The target was a DUF1492 domain-containing protein from Clostridia, or possibly one domain of it.

Target sequence: MTAKEYLSQLDELNKKIWHKKQELIEAKSNRGISFCYDGMESERVQTSFIGSSGKPTESQALRIVSLEEDIENKIIEYMEFRHKLIDQIHDLNDGLYIDILYRRYVRNEKNFTQIAYDMGYSYKYIINKHGEALIAFEKIHQELFRNKSA

Starting minibinder sequence: MLSEKIIQEEVEDIIEMMAKLKKAPEEDEGDIEEKRKLLLYKIETFLEDVESDIGEGYSEVYEVLKKVAKALKKPEVDWEELKAYYEELKELQQ

Every structure and binding effect described here was predicted by computation, not measured.

Following E29G+E48A in the first trial, predicted binding was reduced relative to the starting design, which remained the incumbent. In the binder's second helix, E48 had formed salt bridges with target K4 and R104, and alanine kept neither. Position 29 made no steady contact before or after. The lost charge pairing was a plausible cause, although glycine can also weaken a helix.

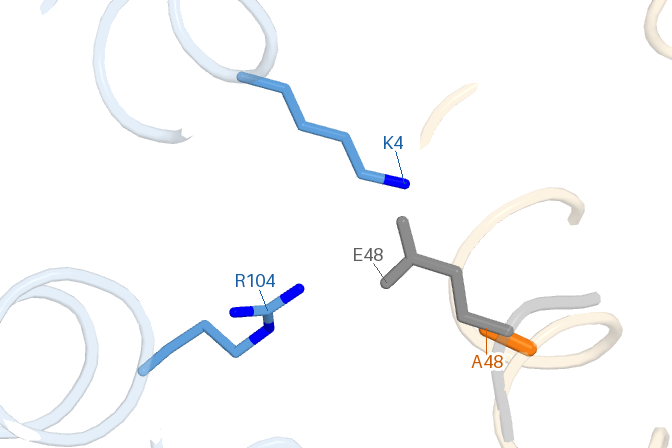
E48A beside target K4 and R104, with the old side chain gray, the new one orange and target residues blue. Throughout, dashed lines are the polar contacts of just the one model drawn; the text goes by what most predictions agree on, which may be fewer bonds.

The pair E10D+Y41N underperformed the incumbent in predicted binding. Y41, in the second helix, had lain against target T2, K4, G131, L134, I135 and E138, hydrogen-bonding to E138 and the A3 backbone. Asparagine touched only L134. In the first helix, D10 kept its contact with target Y123 and added a hydrogen bond, while binder D49 lost its own bond to that tyrosine. The neutral amide at 41 seemed to offer little in exchange for the ring.

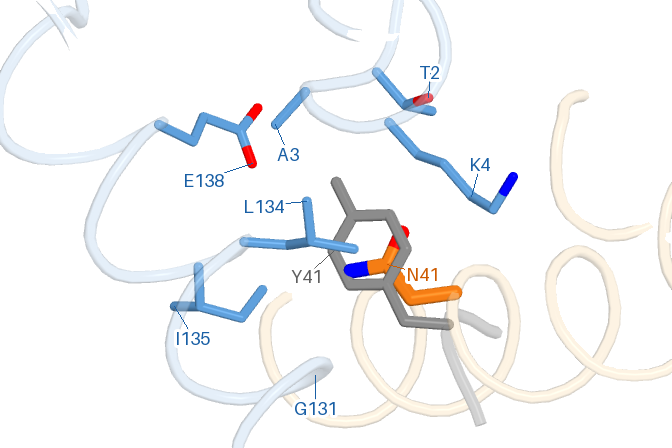
Y41N with target T2, A3, K4, G131, L134, I135 and E138.

As far as predicted binding went, L2F+D13W was strongly detrimental. In the binder's N-terminal loop, both leucine and phenylalanine touched target Y123. In the first helix, W13 rested against target K124 and N128 without replacing the salt bridge from D13 to K124, and binder K42 lost its hydrogen bond to N128. Bulk without a polar partner may have suited this spot poorly.

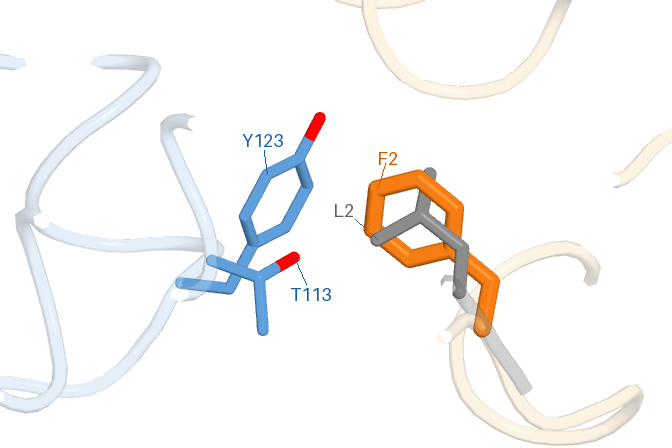
L2F with target T113 and Y123.

E44A+E48M was predicted to impair binding severely. Binder E44 had touched target K4 while lying close to the like charge of target E5, and E48 had paired with K4 and R104. The variant could not be placed reliably on the target, so its contacts offered no explanation.

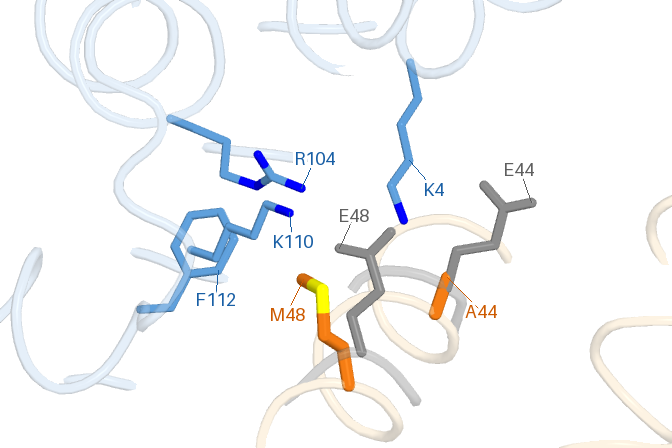
E48M and E44A with target K4, R104, K110 and F112.

Variant I6R+E44A roughly matched the incumbent in predicted affinity and was not kept. Arginine at 6, in the first helix, touched target Y123 as isoleucine had, and A44 still reached target K4. Unless the two changes offset each other, this pointed to E48M as the main liability in the preceding trial.

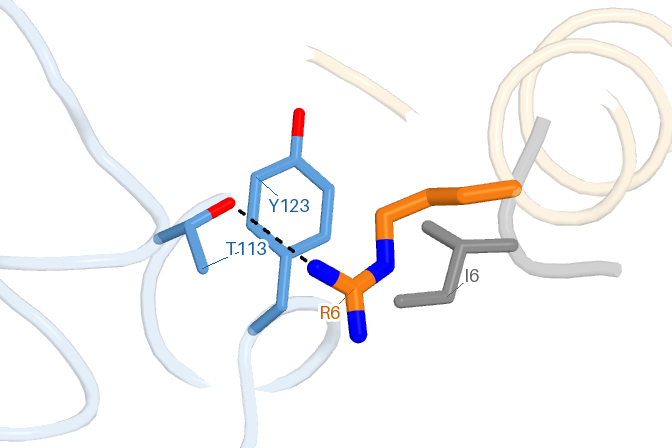
I6R with target T113 and Y123.

Following E33P+L38P, modelled binding was greatly reduced. Binder L38 had covered target G131, E132 and I135, whereas proline reached only I135. Position 33 had no steady contact in either form. The salt bridge from binder E34 to target K139 also disappeared. Proline cannot donate a backbone hydrogen bond, so two of them probably distorted the second helix.

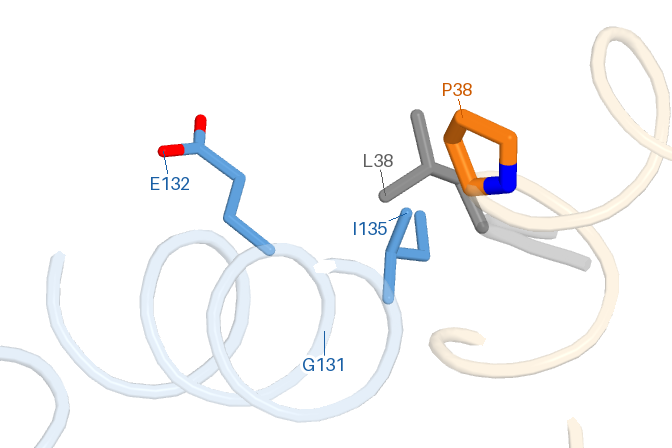
L38P with target G131, E132 and I135.

The pair E29L+E48I fell far below the incumbent in the predictions. L29 made no steady contact, and I48 only grazed target K4 and K110 in place of the glutamate's salt bridges. Binder Y41 also lost its hold on target T2 and A3, despite new contacts elsewhere with target K124 and I127. Again, a nonpolar residue appeared ill suited to the basic patch facing position 48.

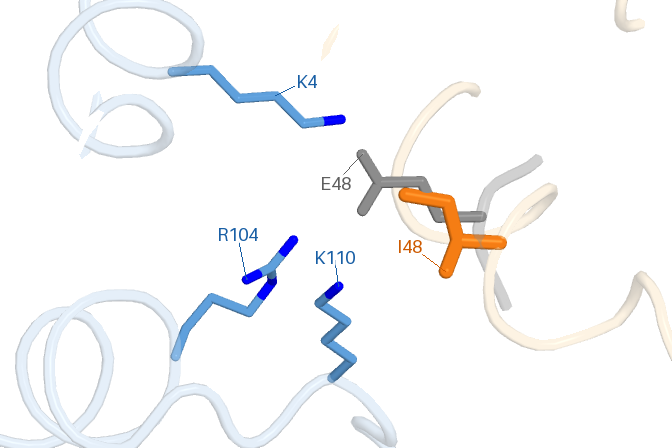
E48I with target K4, R104 and K110.

For predicted binding, Y41D+T45V was beneficial, and the variant became the incumbent. D41 gave up the tyrosine's broad coverage but formed a salt bridge with target K4 and hydrogen bonds to H130 and the G131 backbone. One turn along the helix, V45 lost threonine's hydrogen bond to H130 while staying against target F112 and I127. Binder E44 now paired with K4 too. The contrast with asparagine suggested that charge mattered at 41, and valine suited its nonpolar neighbours, but neither change was tested alone.

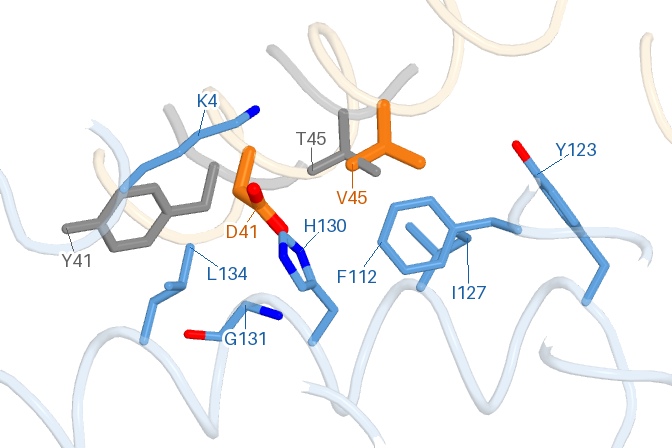
Y41D and T45V with target K4, F112, Y123, I127, H130, G131 and L134.

D13F+V45T was predicted to weaken binding sharply. It removed the acid paired with target K124 and returned a hydroxyl to the nonpolar contact with target F112 and I127. No dependable binding arrangement emerged, leaving the share of each change unknown.

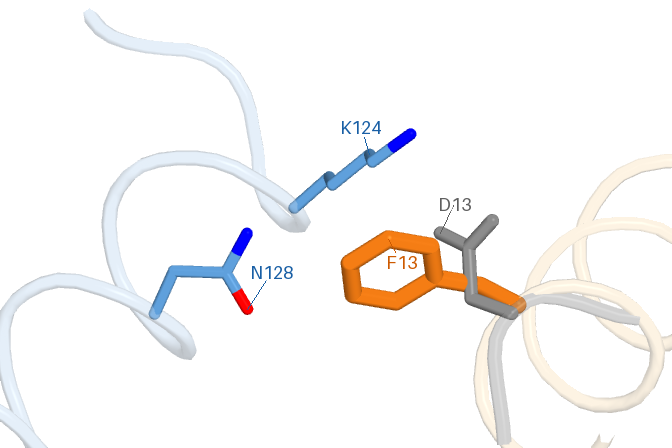
D13F with target K124 and N128, the variant laid onto the earlier design's pose.

Variant K42Y+A71I had about the same predicted affinity as the incumbent and was set aside. Binder K42 had touched target I127 and hydrogen-bonded to N128. Tyrosine spread across K124, I127 and N128 but lacked that bond, perhaps an even exchange. Position 71, in the third helix, made no steady contact with either side chain.

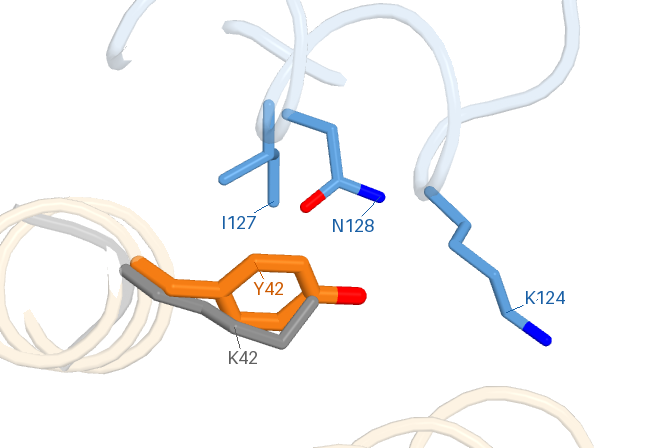
K42Y with target K124, I127 and N128.

Following D13Y+K42Y, predicted binding was enhanced, and both changes were carried forward. Y42 again lay across target K124, I127 and N128. Y13 stayed against K124 and hydrogen-bonded to N128, while binder E10 took over the salt bridge to K124. Since K42Y had brought no gain in the preceding trial, Y13 probably made the difference, possibly in concert with Y42. Its hydroxyl could supply a bond that phenylalanine cannot make and tryptophan had not made.

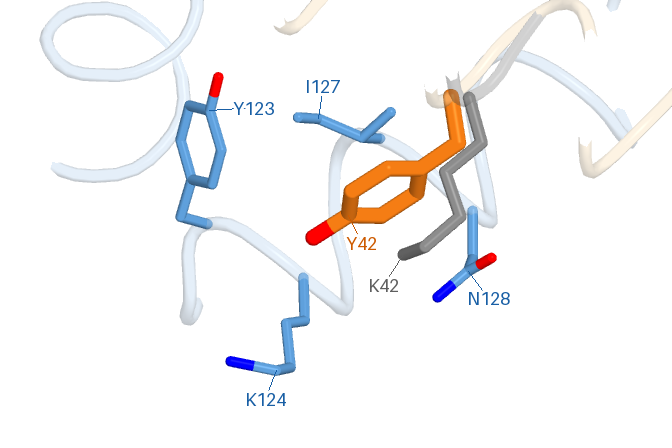
K42Y with target Y123, K124, I127 and N128.

The pair Y13D+F46L greatly underperformed the incumbent in modelled binding. D13 regained its salt bridge with target K124, but the hydrogen bond to N128 vanished, and binder E10 and Y42 both lost contact with K124. Position 46 only brushed target Y123 in either form. The result supported a role for Y13, although F46L might also have disturbed the binder's own packing.

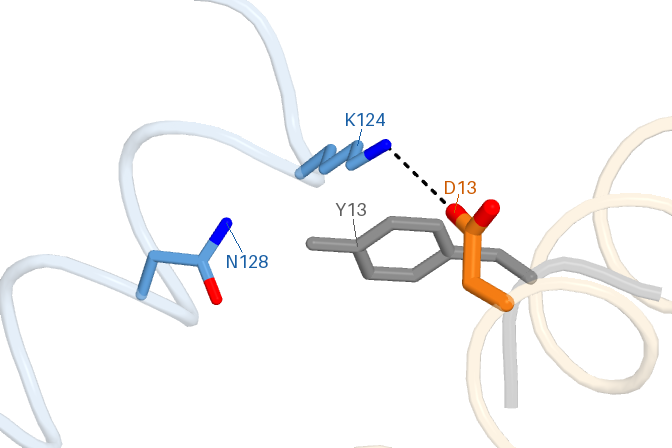
Y13D with target K124 and N128.

In terms of predicted binding, L2F+L38I was beneficial and gave a new incumbent. Position 2 exchanged a contact with target T113 for one with Y123, a suitable partner for an aromatic ring. I38 retained target I135 but no longer reached G131 or E132, and binder E48 lost its salt bridge to target K4. These contacts did not readily explain the gain. L2F had earlier accompanied a large loss, which cast further suspicion on its partner then, D13W.

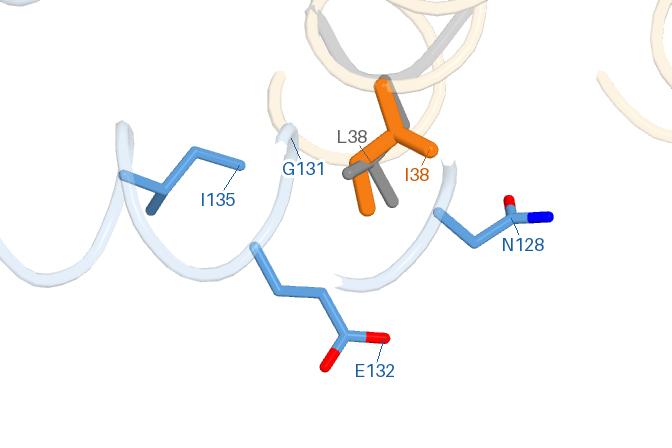
L38I with target N128, G131, E132 and I135.

E10V+E48Q was predicted to impair binding greatly. V10 still touched target Y123 but lost both the contact and the salt bridge with K124. Binder E48 had no steady partner by then, and glutamine merely skimmed target R104 and K110. New contacts from binder F2, F46 and D49 did not compensate. The broken salt bridge was the clearest suspect, though neutralizing 48 may also have weakened longer-range attraction.

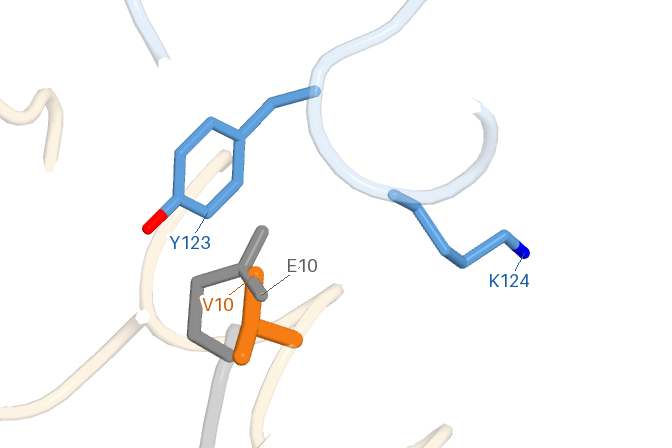
E10V with target Y123 and K124.

Variant K37S+D41H had far lower predicted affinity than the incumbent. In the second helix, S37 still touched target I135 but lost lysine's salt bridge with E138. H41 lay against target G131 and L134 without the aspartate's bonds to K4, H130 and the G131 backbone. Either loss of charge pairing could have accounted for the decline.

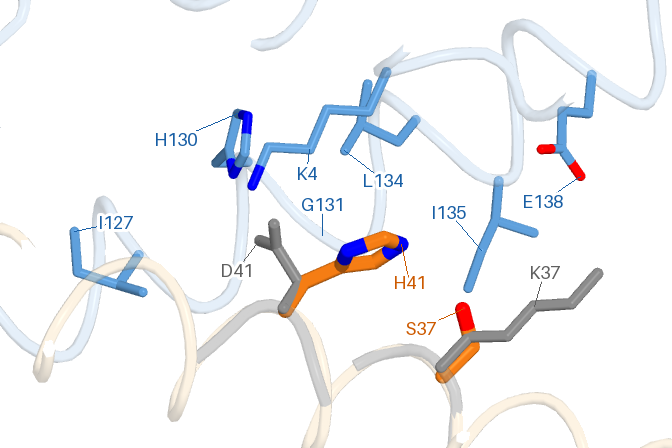
D41H and K37S with target K4, I127, H130, G131, L134, I135 and E138.

Following Y13Q+Y42V, predicted binding was reduced. Q13 still touched target K124 and hydrogen-bonded to its backbone rather than to N128, while V42 reached only I127. The salt bridges from binder E10 to K124 and E44 to K4 also lapsed. The smaller side chains apparently covered this stretch of target helix less well than the two tyrosines.

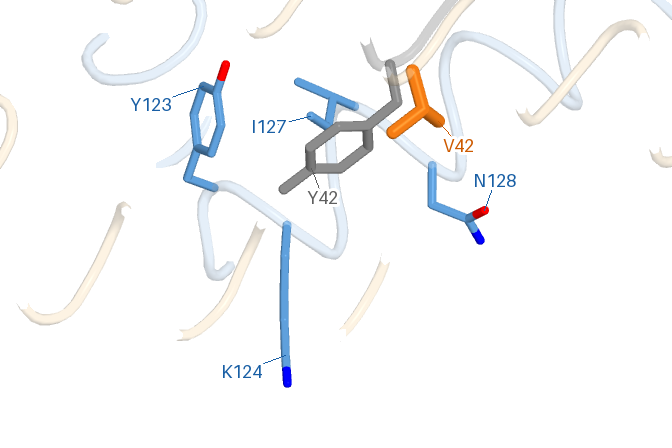
Y42V with target Y123, K124, I127 and N128.

The best design overall therefore carried L2F+D13Y+L38I+Y41D+K42Y+T45V. Its modelled interface was confident, and it was predicted to bind far better than the starting design.

Final sequence: MFSEKIIQEEVEYIIEMMAKLKKAPEEDEGDIEEKRKILLDYIEVFLEDVESDIGEGYSEVYEVLKKVAKALKKPEVDWEELKAYYEELKELQQ

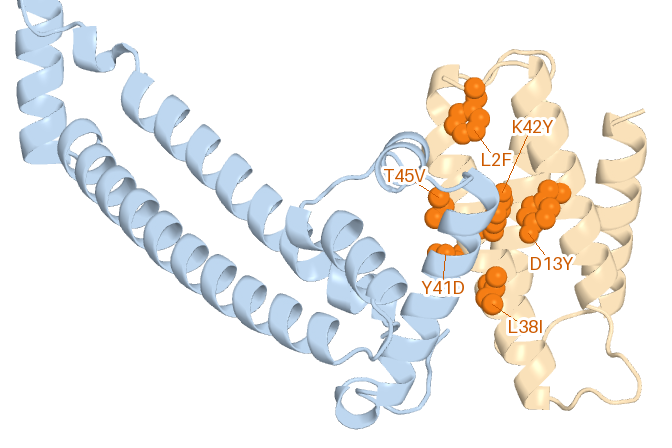
The whole final complex, with the target pale blue, the binder pale orange and side chains that differ from the start as orange spheres.

The predictions favored a binder whose second helix followed the target from Y123 to K139, with nonpolar contacts flanked by matched charges. They favored aspartate at binder position 41 for target K4, H130 and G131, supported by E44, and compact hydrophobic residues at 45 for target F112 and I127 and at 38 for I135. Tyrosines at 13 and 42, together with E10, suited target K124 and N128. Binder F2 and D49 met target Y123, while K37 and E34 paired with target E138 and K139. Because changes came in pairs, these individual preferences remained inferences.

The predictions disfavored prolines in the second helix, tryptophan or phenylalanine at 13, asparagine or histidine at 41, and loss of the charges at 10 and 37. Every variant that replaced E48 also fared worse, so an acid was favored there even without a steady contact.